The starting design is a 119-residue nanobody modelled against helices, strands and loops of TsaE, a tRNA threonylcarbamoyladenosine biosynthesis protein from Algoriphagus. All structures and binding effects here are computed, and none has been measured.

Target sequence: MDQIQEAAHQVIGVAGEEKIWIFQGQMGAGKTTLIKALAGEMGVKDQVSSPTFGIVNEYSTLTGPKIYHFDFYRLDDPTEALDIGIEEYFYSGEYCWIEWAEKIAEFIPEDFLLIRISSNSDQSRAITIQHSKDVN

Starting nanobody: EVQLVESGGGLVQPGGSLTLSCAASGFTISKNTMAWYRQAPGKKRELVAGIRSNGITVYMDSVKGRFTISRDNAKNSVYLQMNSLRAEDTAVYYCATGSIAEESFGRVWGQGTLVTVSS

Predicted structure:
Amino acid sequence: MDQIQEAAHQVIGVAGEEKIWIFQGQMGAGKTTLIKALAGEMGVKDQVSSPTFGIVNEYSTLTGPKIYHFDFYRLDDPTEALDIGIEEYFYSGEYCWIEWAEKIAEFIPEDFLLIRISSNSDQSRAITIQHSKDVN
Amino acid sequence: EVQLVESGGGLVQPGGSLTLSCAASGFTISKNTMAWYRQAPGKKRELVAGIRSNGITVYMDSVKGRFTISRDNAKNSVYLQMNSLRAEDTAVYYCATGSIAEESFGRVWGQGTLVTVSS
Repeated sequence: MDQIQEAAHQVIGVAGEEKIWIFQGQMGAGKTTLIKALAGEMGVKDQVSSPTFGIVNEYSTLTGPKIYHFDFYRLDDPTEALDIGIEEYFYSGEYCWIEWAEKIAEFIPEDFLLIRISSNSDQSRAITIQHSKDVN
Repeated sequence: EVQLVESGGGLVQPGGSLTLSCAASGFTISKNTMAWYRQAPGKKRELVAGIRSNGITVYMDSVKGRFTISRDNAKNSVYLQMNSLRAEDTAVYYCATGSIAEESFGRVWGQGTLVTVSS
């Protein structure tokens, strides 16, 4: 069942004021597909894709904060995060949507929304959403 | 019952040195990223240094060159050697897991050890 738009509505509905959103899932699980749907729901008109040449893409929303979209897949050394000024992004007050956050786990703020995506054997997706304070 | 217990904090003069220890129980640190964080009064807890299971280290600019993080997997312990201490290093220091489990992004935190740098 193609329910990506419903999942995007649910994520936005439970996010509250959280600006740091972590997208966790295996490669090919649908992280970027969900991110595209979320961006559409928030009025992003830019072309949404995983960053190809850098670690971060920036999107404008219609009336709200910007969205910084990170993909840390290629990051091997966590000190590279310092080189791009990652704490300035994370504490900017703008949305930070993060793929492969485990690559920079040391830098993740204490407050975040965790969005897990997994594939079922029938090719459907399971999506779970947790605030960081509910993870423990 | 997973625990991290910090020790080694205390009062030290500027320019002095101190070694913090973090002993883990209820899990082994060998597959985990471990890190030290600190919280000064009125501030948010901030990363100080991290060490990955493969030995890769990261240091925040404020401590680079003065602090050294290390791990001893046989003793299930993590250490922070702090040299050339400054007043701005005064804080409660916390040991934590820095890696994130696939089923949970929760960190395991210690209770903290106070370091005061004062003349």

Numbering runs sequentially along each chain, without an antibody scheme. The nanobody's CDR2 sits by target Pro78, with its Arg52 reaching target Glu106. Framework Leu47 rests against target Glu106 and Phe107, while in CDR3, Phe105 meets a hydrophobic patch around target Leu114. Each mutant is compared with the baseline, the best design so far.

## Positions 52 and 56

What happens when CDR2 takes Arg52Gly and Ile56His together? The pair is predicted to weaken binding greatly. In the baseline, both residues touch target Pro78, and Arg52 forms a salt bridge with target Glu106 and a hydrogen bond to the target's Lys103 backbone. The mutant cannot be placed reliably. Losing arginine's polar contacts is a plausible cause, but the histidine may contribute.

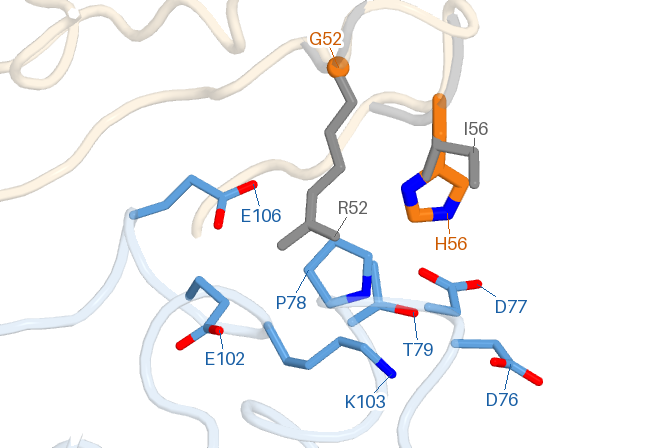
Arg52Gly and Ile56His overlaid on the baseline pose, with old side chains gray, new ones orange, and target residues, including Pro78, Lys103 and Glu106, blue. In every panel, a dashed line is a polar contact in that particular model; some don't hold up in repeat predictions, and the text doesn't count them.

## Positions 33 and 101

How does Thr33Ile fare alongside Ala101Thr? This mutant is predicted to boost binding and becomes the baseline. In CDR1, Ile33 keeps threonine's contact with target Glu106, perhaps suiting that side chain's carbon stem better. In CDR3, Ala101 only grazes target Gln24, whereas Thr101 hydrogen-bonds to it through its own backbone. Either mutation could account for the gain.

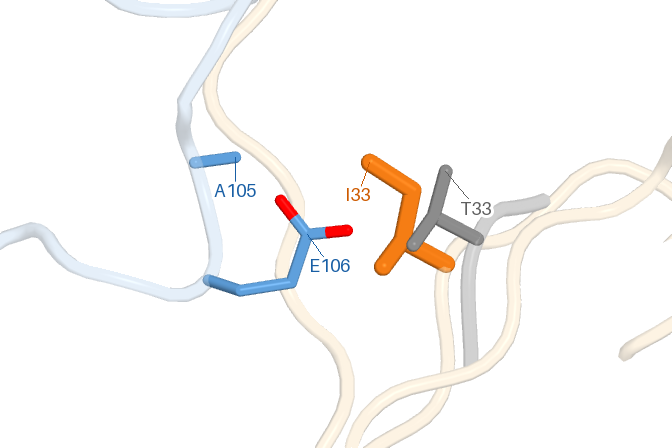
Thr33Ile beside target Ala105 and Glu106.

## Position 58

What does Val58Asn do in CDR2? It is predicted to diminish binding sharply, so valine stays. Val58 nestles among target Thr79, Leu82, Glu106 and Phe107, and the mutant has no dependable pose. A polar amide probably pays to shed its water in this largely hydrophobic spot without finding good partners in return.

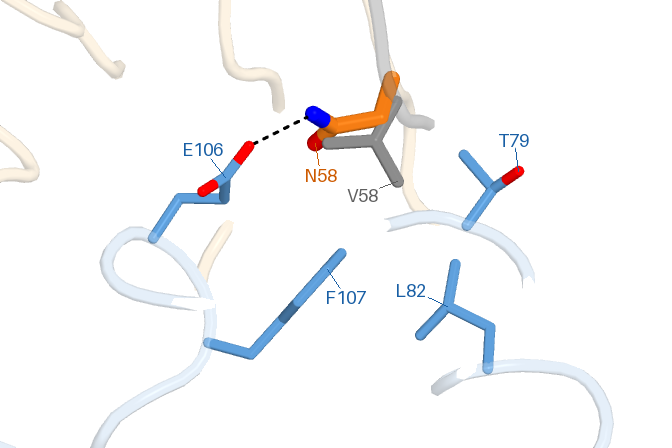
Val58Asn among target Thr79, Leu82, Glu106 and Phe107.

## Positions 105 and 107

And if CDR3 carries Phe105Leu with Arg107Ser? Binding is predicted to weaken severely, and neither is kept. In this baseline, Phe105 touches target Leu114, and Arg107 hydrogen-bonds to the backbone of target Ala105 and Ile108. The smaller replacements may fall short of those partners, though the mutant's placement is uncertain and the two effects cannot be separated.

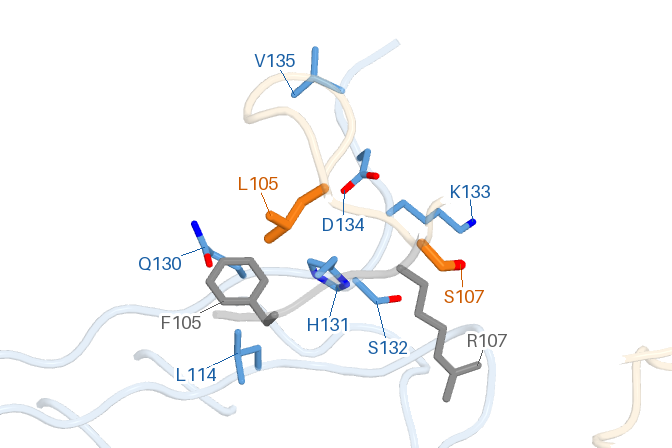
Phe105Leu and Arg107Ser on the baseline pose, near target Leu114 and Gln130 through Val135.

## Position 59

Does removing a hydroxyl through Tyr59Phe matter? Predicted binding is about the same, and the baseline stands. Either ring at this CDR2 position merely brushes target Leu82, suggesting that the hydroxyl contributes little. Binder Val58 loses contact with target Leu82, and binder Met60 with target Glu87, at no evident cost.

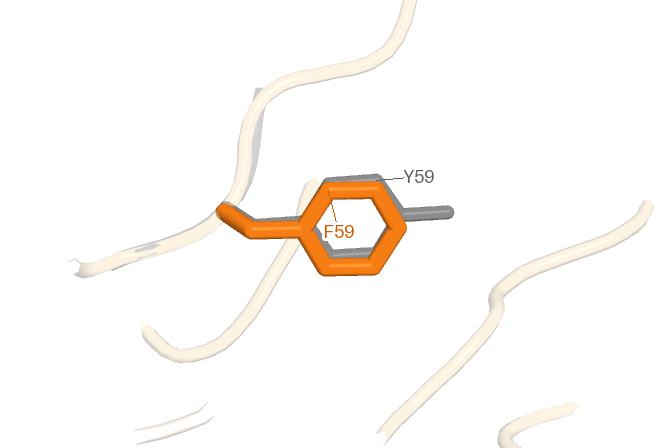
Tyr59Phe, with no target residue close enough to draw.

## Position 106

What comes of adding a side chain with Gly106Thr? The mutation is predicted to strengthen binding and is carried forward. Glycine has no steady partner, while threonine leans against target Asn136. Elsewhere, binder Glu102 gains a backbone-to-backbone hydrogen bond with target Gly25 and contact with target Trp100, and binder Arg45 settles against target Glu110.

Binder Val58 loses its touch on target Leu82, and binder Arg107 its bond to target Ala105. Threonine may help both directly and by steadying a slightly different CDR3 shape.

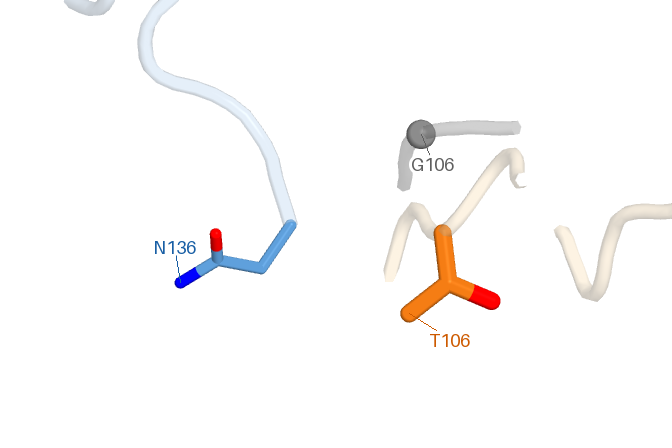
Gly106Thr next to target Asn136.

## Proline at 106

How about Thr106Pro at the same spot? It is predicted to diminish binding drastically, so threonine remains. Thr106 contacts target Asn136, but no trustworthy pose shows where proline would sit. Proline restricts the backbone and removes its amide hydrogen, which may be incompatible with the loop's bound shape.

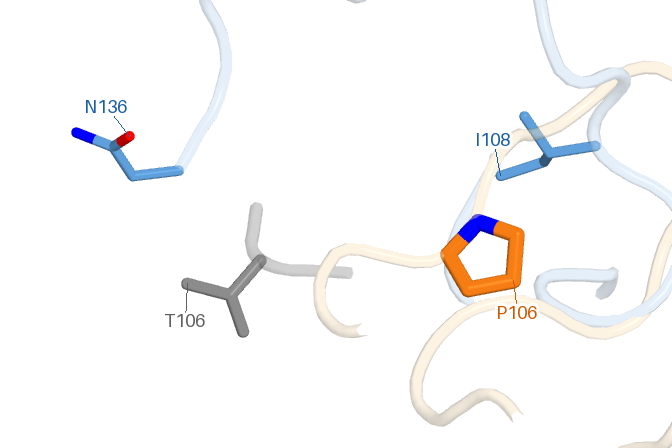
Thr106Pro on the baseline pose, with target Ile108 and Asn136.

## Position 102

What follows from Glu102His in CDR3? Predicted binding hardly shifts, and glutamate is retained. Binder Glu102 touches target Gln26 and Trp100 but lies near the like charge of the target's own Glu102. Histidine removes that pairing and trades contact with target Trp100 for target Gly25. Binder Glu103 also loses its hydrogen bond to target Gln26, and binder Phe105 its contact with target Ile22.

These changes may cancel out. The backbone bond to target Gly25 survives with either side chain, which could also explain the tolerance.

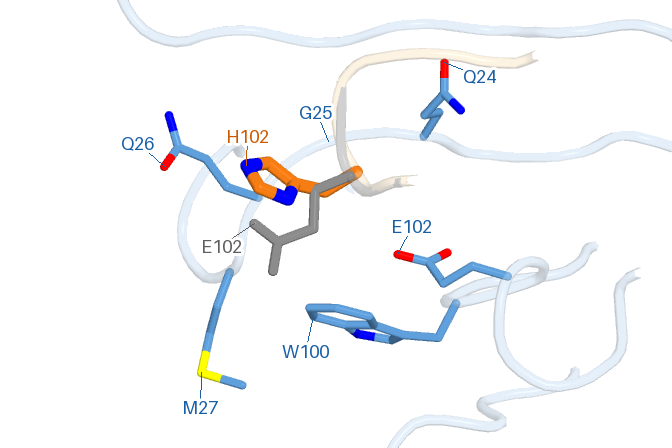
Glu102His near target Gly25, Gln26, Trp100 and Glu102.

## Positions 52 and 102

Where do Arg52Leu and Glu102Tyr take the design? Together they are predicted to weaken binding greatly, leaving the baseline as it is. Leucine cannot reproduce arginine's bonds to target Lys103 and Glu106, and tyrosine may crowd the loop near target Gly25 and Gln26. Without a reliable pose, both explanations remain open.

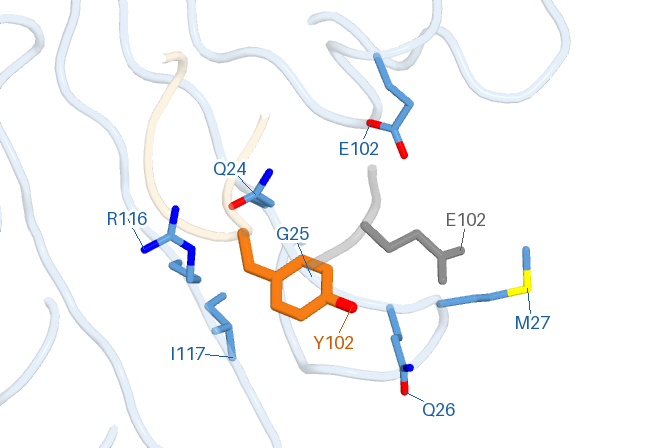
Glu102Tyr on the baseline pose, near target Gly25, Gln26 and Arg116.

## Positions 103 and 107

What should we expect from Glu103Arg with Arg107Leu? This mutant is predicted to diminish binding steeply and is set aside. In the baseline, Glu103 hydrogen-bonds to target Gln26, and Arg107 to the backbone of target Ile108 and Pro109. No convincing arrangement emerges for the mutant. Leucine's side chain cannot donate hydrogen bonds, but the charge reversal at 103 could matter too.

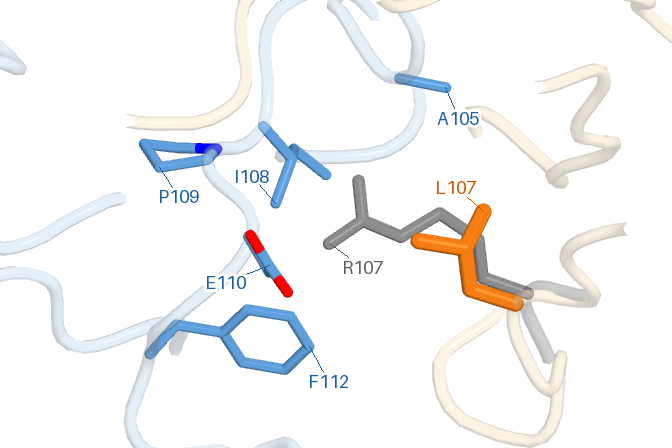
Arg107Leu on the baseline pose, beside target Ile108, Pro109 and Glu110.

## Arginine at 105

What is the effect of Phe105Arg alone? It is predicted to weaken binding by a wide margin, and phenylalanine stays. The ring now lies against target Ile22, Ile108, Phe112, Leu114 and Val135, all hydrophobic. The mutant cannot be positioned with confidence, plausibly because this patch offers nothing to compensate a buried charge.

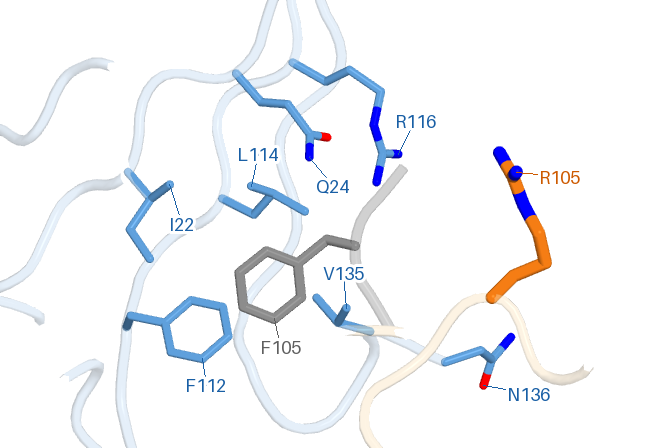
Phe105Arg on the baseline pose, among target Ile22, Phe112, Leu114 and Val135.

## Position 59 again

Does Tyr59Phe behave differently with Thr106 in place? Predicted binding is again essentially unchanged, so tyrosine remains. Both rings make only glancing contact with target Leu82, and binder Met60 loses its own contact with that residue. Position 59 appears to lie at the margin of the interface.

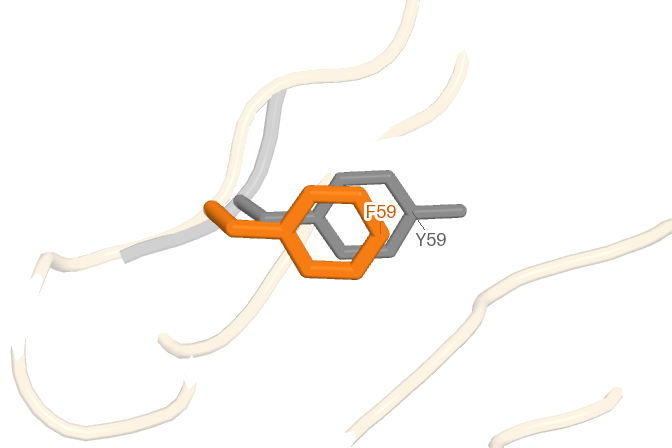
Tyr59Phe in the Thr106 background, with no target residue near enough to show.

## Positions 106 and 107

How do the neighbours Thr106Gln and Arg107Phe do together? They are predicted to diminish binding heavily, and both are dropped. Thr106 touches target Asn136, while Arg107 bonds to the backbone of target Ile108 and Pro109. The mutant's pose is unresolved. Phenylalanine cannot supply those bonds, which casts suspicion on the loss of arginine without clearing glutamine.

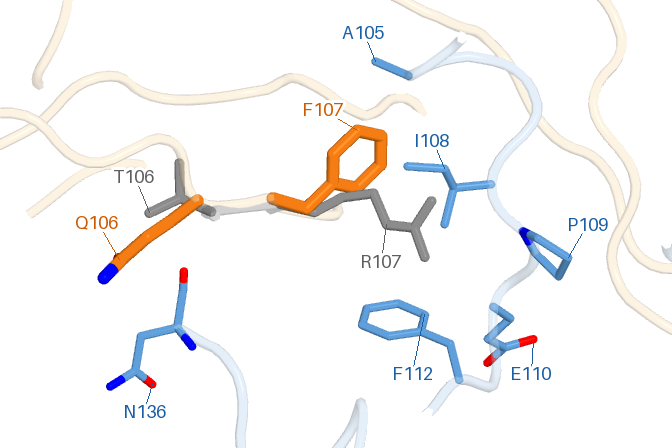
Thr106Gln and Arg107Phe on the baseline pose, near target Ile108, Pro109 and Asn136.

## Position 98

What does Gly98Ile change near the base of CDR3? It is predicted to boost binding and joins the baseline. Glycine makes no lasting contact, whereas isoleucine reaches target Ala105, probably filling a gap with nonpolar surface. The close approach between binder Glu102 and target Glu102 also disappears, which may ease repulsion.

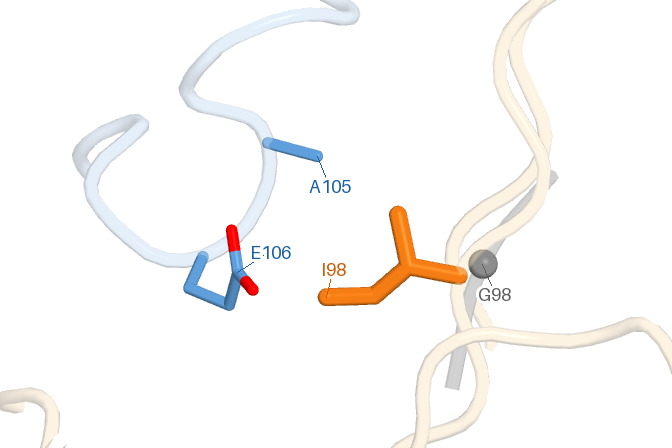
Gly98Ile beside target Ala105 and Glu106.

## Phenylalanine at 52

What happens with Arg52Phe by itself? Binding is predicted to weaken greatly, so arginine is kept. Phenylalanine touches target Pro78 and Glu106, but the salt bridge to Glu106 and the hydrogen bond to target Lys103 are gone. Binder Ile98 gains contact with target Glu106 as binder Ile33 loses it. Target Glu87 parts from binder Met60 and lies near the like charge of binder Glu46. Bulk alone seems unable to replace arginine's polar interactions.

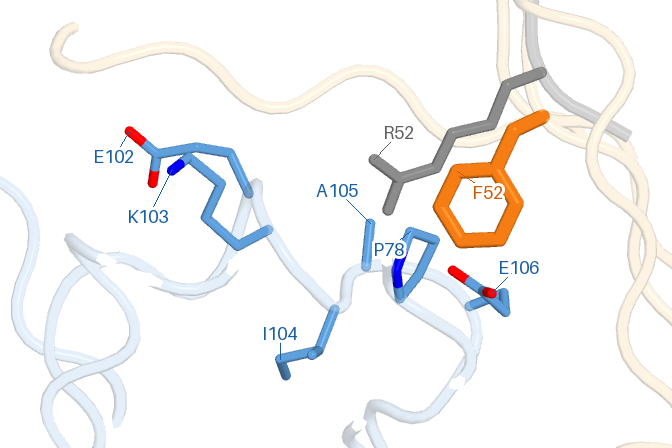
Arg52Phe near target Pro78, Lys103 and Glu106.

## What this target wants

The best design overall carries Thr33Ile, Gly98Ile, Ala101Thr and Gly106Thr, a combination predicted to strengthen binding greatly over the start, with a confidently modelled interface.

Final nanobody: EVQLVESGGGLVQPGGSLTLSCAASGFTISKNIMAWYRQAPGKKRELVAGIRSNGITVYMDSVKGRFTISRDNAKNSVYLQMNSLRAEDTAVYYCATISITEESFTRVWGQGTLVTVSS

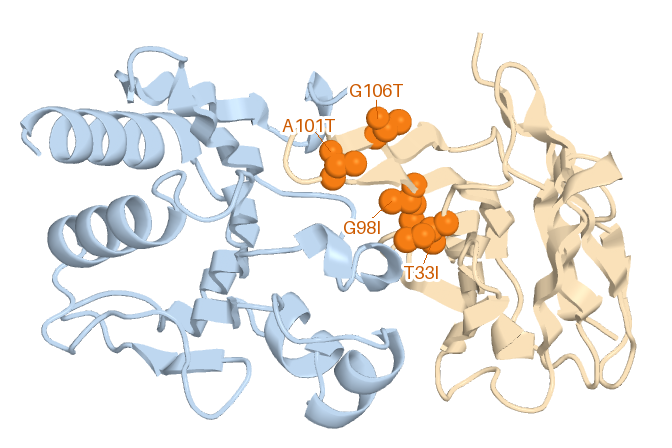
The final complex, with the target pale blue, the binder pale orange and side chains that differ from the start as orange spheres.

The predictions favor arginine at binder position 52, pairing with target Glu106 and the Lys103 backbone. They also favor hydrophobic side chains on the target's nonpolar surfaces: valine at 58 by target Phe107, phenylalanine at 105 by target Leu114, and isoleucine at 98 against target Ala105. At 106, threonine is preferred to glycine or proline.

Binder Ile33 and Thr101 are supported only as a pair. Binder Arg107 looks worth keeping for its bonds to the target backbone, although every replacement comes with a second mutation. Phenylalanine at 59 and histidine at 102 are tolerated without a predicted gain.

The predictions argue against replacing binder Arg52 with an uncharged residue, putting a polar amide at 58 or a positive charge at 105, and constraining CDR3 with proline at 106.